# An antibody Fv against a WXG100 family protein

The target was a WXG100 family protein from Eubacteriales, one of a group of small helical proteins exported by type VII secretion. The site lay along two helical stretches, far apart in sequence and rich in charged and polar side chains.

Target sequence: MAEEKELYVVSAQLQALSEKLEGMQRTAAGCCDMLDQKAAELENFFAGRGGAALQKHFRRETECCREEMEGLHDYAERLQKIAAEYEAAEKENRNGAEGT

Starting antibody Fv: VH: DVQLQESGPSLVKPSQTLSLTCSVTGDVIPDAAWSWIRKFPGNRLEYMGYVNSDGFTYYNPSLKSRISITRDTSKNQYYLDLNSVTTEDTATYYCANFFLNYWGQGTLVTVSA VL: DIVLTQSPATLSVTPGNSVSLSCRASQSIKSYVHWYQQKSHESPRLLIKYADILASGIPSRFSGSGSGTDFTLSINSVETEDFGMYFCQQSSREPLTFGGGTKLEIK

Backbone model:
């Protein structure tokens, strides 16, 4: 019972951390979207090779940022899988205690 | 567990602002984020946006400057304002948590003259 | 926006048989797809998260598979309470998007 309760608390904490990471990833993605929008506005305003070069640089930087944020997305998924493993372990401990 | 309940008018006139409240009860996690989703006639679902525990908001670009999501943490209430509505905004509106695993019952809002 | 295309639009099945529902993404979403059930006059209910993780309290006759662009929700031995709408949803990129749904109905 106390051991079962601790495993459930760990799973809940892992799920909460996963939500924090997804929130951070979503916030960063929103910032990247704003930068892409501003870069597109600059290209339209500064037509020609100078504006095109600047736009290409910004898009490369925001794509790198999105790739780094993908790591947070992957980590959040892994935390959900680990939380599921703790729930399965809690269920197994409960079955063992009740059975024996 | 958390429970969510949408409230607000069921009929809104074109060009007005649609305003809804989501009331949250139960085991609310301090860092929770809350979302609004709507379901159009014909079963099309649209994610509208969220507000997180720091007050940061994300809005679907399809809604742009028409949408505002705000909160009152002392009341555990979250608000949707959708400006300049048209009949195309007729839908069932849901509030939900960030991971979309807790949903309110939904409230139908009809936009009609 | 990432478009999710669900097929078939309607699936008629006799209880006891097994079915599979398809969700195809317009670009790779890795495993960031989630499945929901919505019965008449009810709110959506999460069934599967991250393509293949069964949500708490969901019967084991539900399962999910796939990665990249092609995803499947499987219902082994359909029960009468399983009839209703099924939606896939992606969380790979904002805005979050939903598929058009598959209606599961009694044959």
């Amino acid at each position: 019972m106390a051991e079962e309760k601790e495993l459930y608390v760990v799973s809940a904490q892992l799920q909460a951390l996963s939500e924090k990471l997804e929130g951070m990833q979503r916030t960063a993605a929103g910032c990247c979207d704003m930068l892409d929008q501003k870069a597109a506005e600059l290209e339209n305003f500064f037509a020609g090779r100078g504006g095109a070069a600047l736009q290409k640089h910004f898009r490369r930087e925001t794509e790198c940022c999105r790739e780094e944020m993908e790591g947070l997305h992957d980590y959040a998924e892994r935390l959900q899988k680990i939380a599921a493993e703790y729930e399965a372990a809690e269920k197994e401990n409960r079955n063992g205690a009740e059975g024996t | 567990d958390v429970q969510l309940q949408e409230s607000g008018p069921s009929l809104v006139k074109p060009s007005q602002t649609l305003s809804l409240t989501c009331s949250v009860t139960g085991d609310v996690i301090p860092d929770a984020a809350w979302s609004w989703i709507r379901k159009f006639p014909g079963n099309r679902l649209e994610y509208m946006g969220y507000v997180n525990s720091d007050g940061f908001t994300y809005y679907n670009p399809s809604l742009k400057s028409r949408i505002s999501i705000t909160r009152d943490t002392s009341k555990n209430q979250y608000y949707l304002d959708l400006n300049s509505v048209t009949t195309e905004d007729t839908a069932t509106y849901y509030c939900a948590n960030f991971f979309l695993n807790y949903w309110g019952q939904g409230t139908l809002v009809t936009v009609s003259a | 926006d990432i478009v999710l295309t669900q097929s078939p639009a309607t699936l008629s099945v006799t209880p006891g048989n097994s079915v599979s529902l398809s969700c195809r993404a317009s670009q790779s979403i890795k495993s960031y797809v989630h499945w929901y059930q919505q019965k008449s006059h009810e709110s959506p209910r999460l069934l599967i998260k991250y393509a293949d993780i069964l949500a708490s309290g969901i019967p084991s006759r539900f399962s999910g598979s796939g990665s990249g662009t092609d995803f499947t929700l499987s219902i082994n031995s359909v029960e009468t309470e399983d009839f209703g709408m099924y939606f896939c949803q992606q969380s790979s990129r904002e805005p979050l998007t939903f598929g058009g749904g598959t209606k599961l109905e009694i044959k």

Heavy- and light-chain residues carry the prefixes H: and L:, and target residues carry none. Numbering runs sequentially along each chain and follows no antibody scheme. All structures and outcomes here came from computer prediction, with nothing measured in an assay.

## CDR-H3 and the neighbouring light-chain loops

Round 1 combined H:F98G, L:K30Q and L:Y50K. Originally, H:F98 lay against E22, G23 and R26, L:K30 formed a salt bridge with E70, and L:Y50 hydrogen-bonded to E22 while resting on E77 and Q80. With these mutations in place, the target was predicted to be engaged far worse than by the starting design. No reliable pose emerged. Removing two aromatic rings probably cost packing, but no single mutation could be blamed.

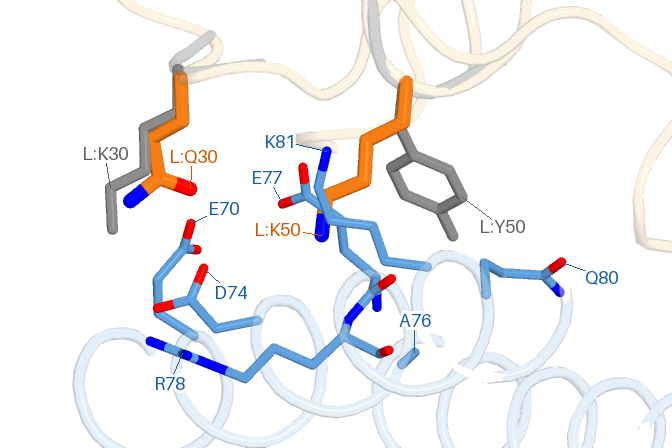
L:Y50K and L:K30Q are laid onto the earlier pose near E70, E77 and Q80, with old side chains gray, new ones orange and target residues blue. The close-ups each come from a single predicted structure, whose polar contacts are dashed; the text counts only contacts that most of the models share.

Round 2 introduced H:F98E, H:F99K and L:L96E. Alongside H:F98, H:F99 had contacted E19, E22 and Q80, while L:L96 had leaned on R26. Together the mutations lowered predicted affinity, and the Fv could not be placed with confidence. Although the new charges looked complementary to the target, they may not have repaid the loss of nonpolar contact.

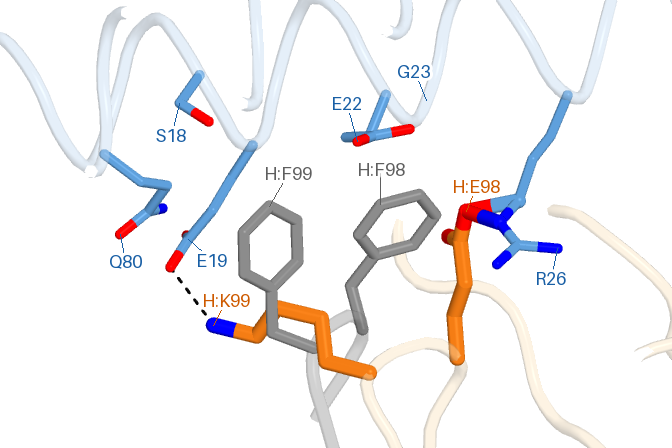
H:F98E and H:F99K are shown with E19, E22, R26 and Q80.

Round 3 tested H:F99L alone, replacing the ring that met E19, E22 and Q80. The variant showed better predicted binding and became the best design so far. Leucine kept the contacts with E19 and E22 but not Q80. H:N101 gained a hydrogen bond to E19 and L:Y50 settled against E22, while H:Y50 left R26 and H:F98 left E22. A smaller hydrophobic side chain probably fitted more easily beside the glutamates.

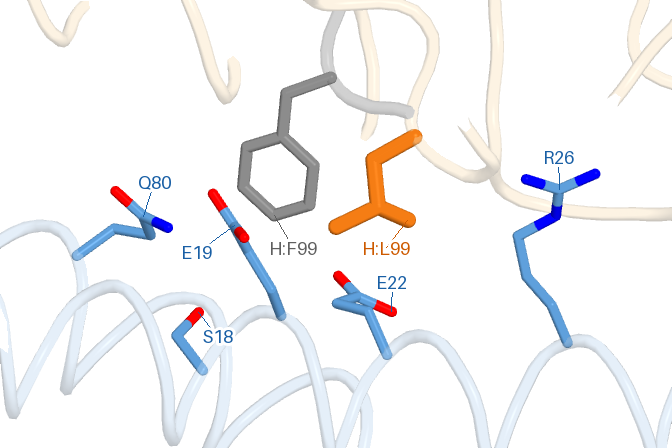
H:F99L is shown with E19, E22 and Q80.

Round 4 made L:I53A in CDR-L2, where isoleucine had covered Q80 and K81. With alanine in place, modelled engagement was worse than for the best design so far. Alanine reached only K81, and polar links to E19, E70 and D74 disappeared despite some added heavy-chain packing. Isoleucine's bulk seemed useful against the nonpolar stems of Q80 and K81.

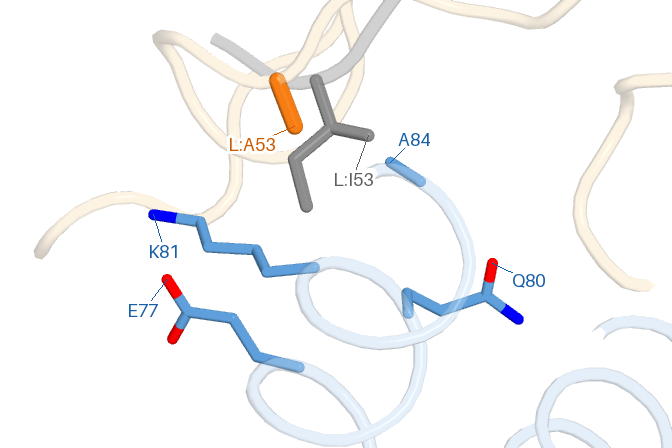
L:I53A is shown with Q80, K81 and A84.

## The loops surrounding CDR-H3

Round 5 combined H:F56Y, L:S31T and L:Y32R. H:F56 had touched C31, L:S31 had hydrogen-bonded to E77, and L:Y32 had rested on H73 while hydrogen-bonding to E70 and D74. The set left predicted affinity about unchanged and was not kept. H:Y56 lay on T27 and G30, L:T31 preserved the bond to E77, and L:R32 formed salt bridges with E70 and D74 while staying against H73. L:Y50 lost its packing on E22, so gains and losses may have cancelled.

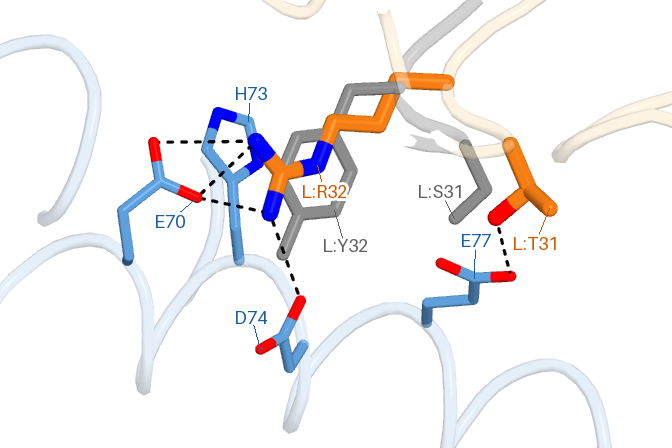
L:Y32R and L:S31T are shown with E70, H73, D74 and E77.

Round 6 made L:R93W in CDR-L3, replacing a positive charge close to the similarly charged R66. The variant showed poorer predicted binding. Tryptophan lay against R66, but the links from H:N101 to E19, L:K30 to D74 and L:Y32 to E70 were lost. Accommodating the large ring may have cost more than was gained by removing the repulsion.

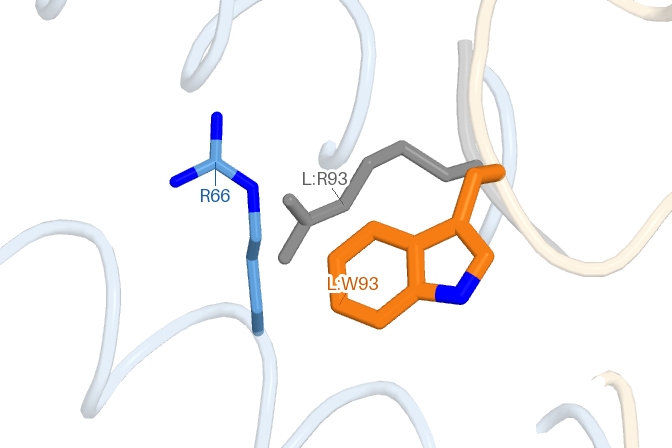
L:R93W is shown with R66.

Round 7 placed H:A33D in CDR-H1, where alanine had made no lasting contact. With this mutation, the target was predicted to be engaged about as well as before, and alanine stayed. Aspartate only grazed G23, apparently finding no partner for its charge.

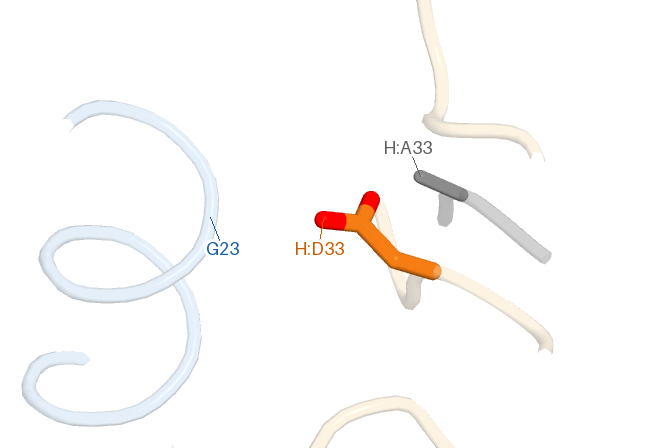
H:A33D is shown with G23.

Round 8 returned to the arginine near R66 with L:R93H. This kept computed affinity about the same and was not adopted. Histidine had no persistent contact, so relieving the repulsion appeared to offer little. Polar links to E19 and D74 were lost here too, suggesting that such losses alone did not explain the tryptophan result.

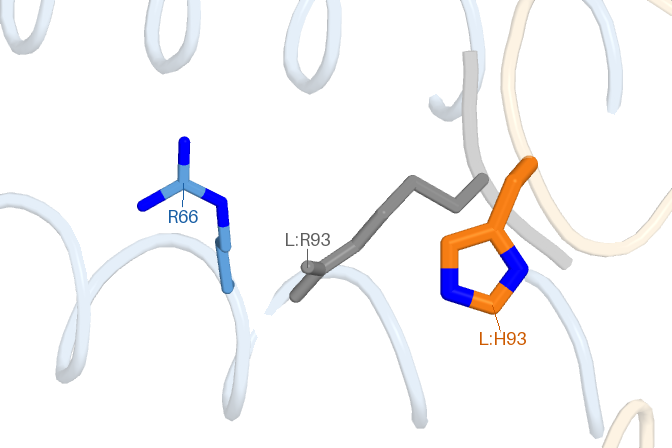
L:R93H is shown with R66.

Round 9 isolated H:F56Y, at the CDR-H2 position touching C31. The variant showed essentially unchanged predicted binding and was set aside. Tyrosine brushed T27, G30, C31 and M34, with no evident partner for its hydroxyl.

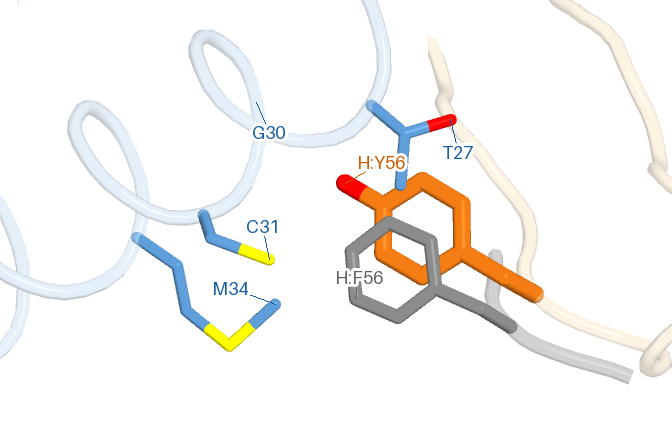
H:F56Y is shown with T27, G30, C31 and M34.

Round 10 made H:Y58F, where tyrosine had skimmed G30 and D33. With phenylalanine in place, modelled engagement roughly matched the best design so far, which was retained. The new ring made no stable contact, consistent with a peripheral position.

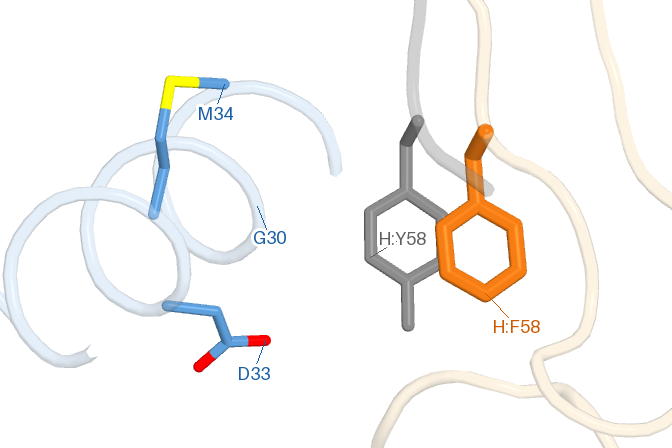
H:Y58F is shown with G30, D33 and M34.

Round 11 tested L:S56G, removing a hydroxyl that had hydrogen-bonded to E87. The mutation left predicted affinity about level and was not carried forward. Glycine lost the contact, and packing shifted around E22 and R26. The bond was probably worth little, as is common where water can substitute.

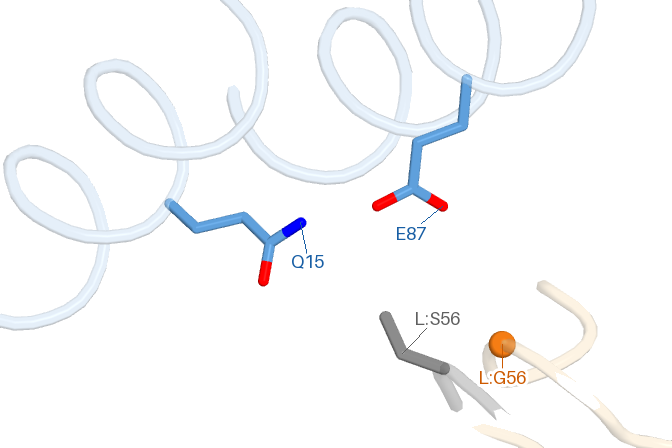
L:S56G is shown with Q15 and E87.

## The surfaces around E22 and H73

Round 12 combined H:F56Y, H:F98L and L:Y32R. H:F56 had touched C31, and H:F98 had lain on G23 and R26, with a backbone hydrogen bond to the latter. L:Y32 had contacted E70, H73 and D74. The variant showed better predicted binding, and all three mutations joined H:F99L in the best design so far.

H:Y56 now rested on T27, while H:L98 packed against E19 and R26 and kept the backbone bond. L:R32 stayed on H73 and formed salt bridges with E70 and D74, a natural match for that acidic patch. Comparison with rounds 5 and 9 hinted that H:F98L mattered, but it was never tested alone, so the gain belonged to the combination.

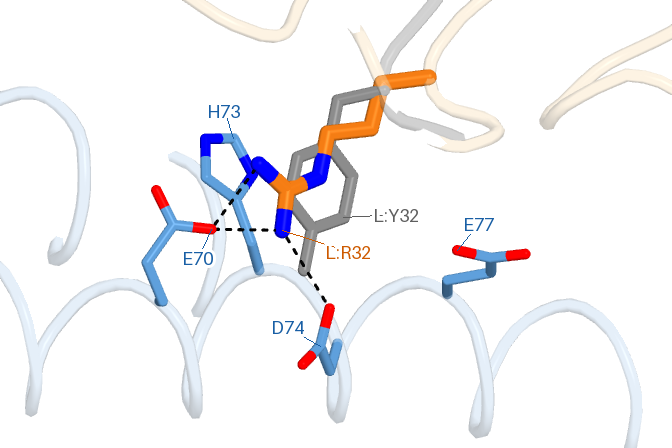
L:Y32R is shown with E70, H73, D74 and E77.

Round 13 made H:L99Y, replacing the leucine against E19 and E22. With tyrosine in place, the target was predicted to be engaged worse than by the best design so far. Tyrosine touched the same glutamates, but H:L98 left E19, and the hydrogen bonds from L:S31 to E77 and L:K49 to Q15 vanished. As with phenylalanine, an aromatic ring seemed too bulky here.

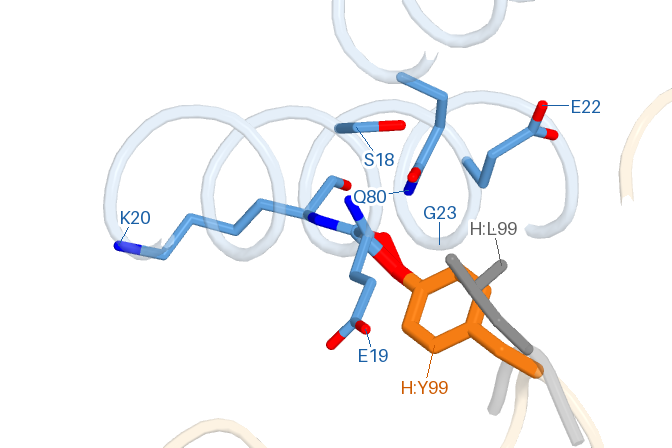
H:L99Y is shown with E19, E22 and Q80.

Round 14 introduced L:S92L, where serine had only just reached H73. This lowered predicted affinity. Leucine merely grazed E70, and although new hydrogen bonds formed elsewhere, L:R32 lost its salt bridge to E70, L:S31 its bond to E77 and H:L98 its contact with E19. The larger nonpolar group may have disturbed the neighbouring polar network.

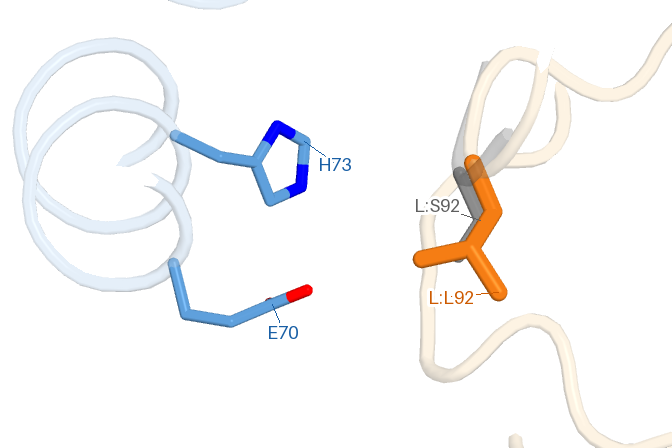
L:S92L is shown with E70 and H73.

Round 15 tested L:R32H at the arginine that bridged E70 and D74 and lay on H73. The variant showed poorer modelled binding. Histidine retained only the H73 contact. Short and mostly neutral, it was probably ill suited to the carboxylates that both arginine and tyrosine had reached.

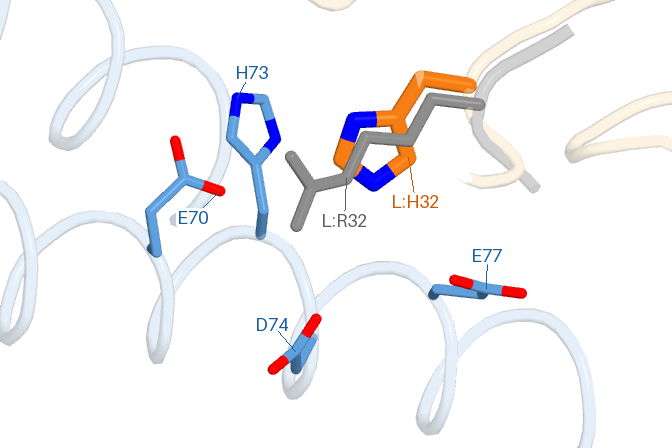
L:R32H is shown with E70, H73 and D74.

## Contacts with Q80 and R26

Round 16 made the framework mutation L:K49Q. Lysine had hydrogen-bonded to Q15 and Q80 and lain along the latter. With glutamine in place, predicted engagement was about as good as before, and lysine stayed. Glutamine scarcely reached Q80, suggesting that the lysine's contacts contributed little overall.

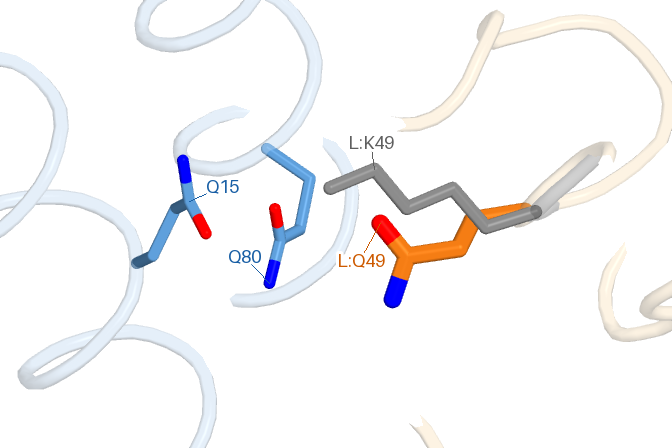
L:K49Q is shown with Q15 and Q80.

Round 17 introduced L:E94D in CDR-L3, shortening a side chain that both packed against R26 and formed a salt bridge with it. This raised predicted affinity, and the mutation was kept. Aspartate preserved the salt bridge without the packing, L:K30 regained a bridge to D74, and H:L98 no longer packed against R26. The less flexible acid may have held the charge pair at lower cost, though the contacts did not settle the reason.

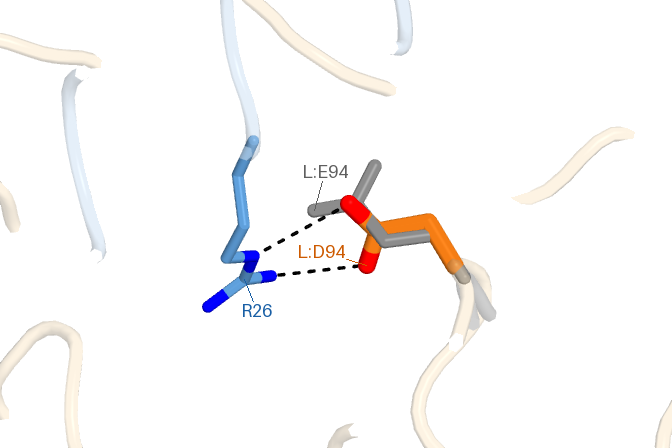
L:E94D is shown with R26.

Round 18 made H:Y50F, altering a CDR-H2 ring that rested on R26. The variant showed about the same predicted binding and was not adopted. Phenylalanine also lay against R26, suggesting that the hydroxyl was dispensable.

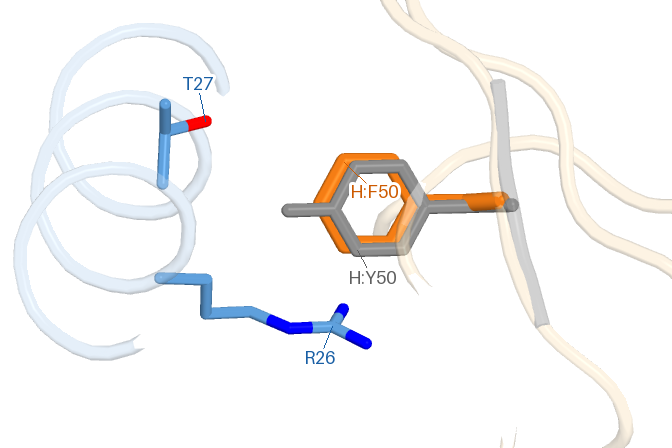
H:Y50F is shown with R26 and T27.

## The whole interface

The best design overall came from round 17 and carried H:F56Y, H:F98L, H:F99L, L:Y32R and L:E94D. Its predicted binding was far better than that of the starting design, and its interface was modelled with moderate confidence.

Final sequence: VH: DVQLQESGPSLVKPSQTLSLTCSVTGDVIPDAAWSWIRKFPGNRLEYMGYVNSDGYTYYNPSLKSRISITRDTSKNQYYLDLNSVTTEDTATYYCANLLLNYWGQGTLVTVSA VL: DIVLTQSPATLSVTPGNSVSLSCRASQSIKSRVHWYQQKSHESPRLLIKYADILASGIPSRFSGSGSGTDFTLSINSVETEDFGMYFCQQSSRDPLTFGGGTKLEIK

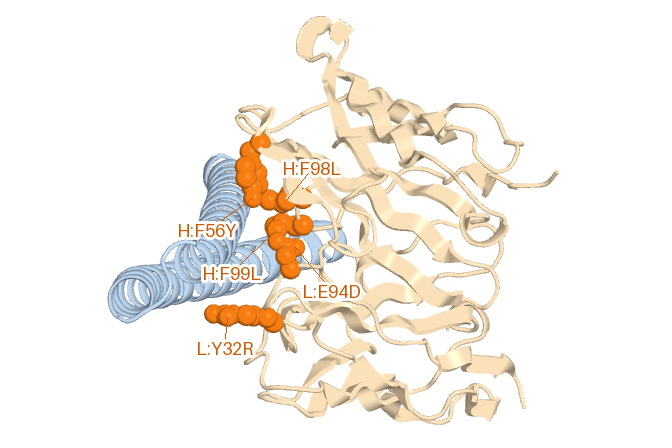
The final complex is shown with the target pale blue, the binder pale orange and side chains that differ from the start as orange spheres.

The predictions favored compact hydrophobic side chains against the helix bearing E19, E22 and R26. Leucine did better than either aromatic residue tried at H:99, and leucine at H:98 belonged to a favorable combination. R26 was best served by a short acid at L:94, with H:Y50 and L:L96 packed alongside. On the other helix, the favored design presented the positive charges of L:K30 and L:R32 to E70 and D74, the ring of L:Y50 to E77 and Q80, and the bulk of L:I53 to Q80 and K81.

The predictions argued against alanine at L:53, histidine at L:32, leucine at L:92 and tryptophan at L:93, and against combinations that replaced the central hydrophobic residues with glycine or charges. The single mutations tried at H:33, H:50, H:56, H:58, L:49 and L:56 made little predicted difference.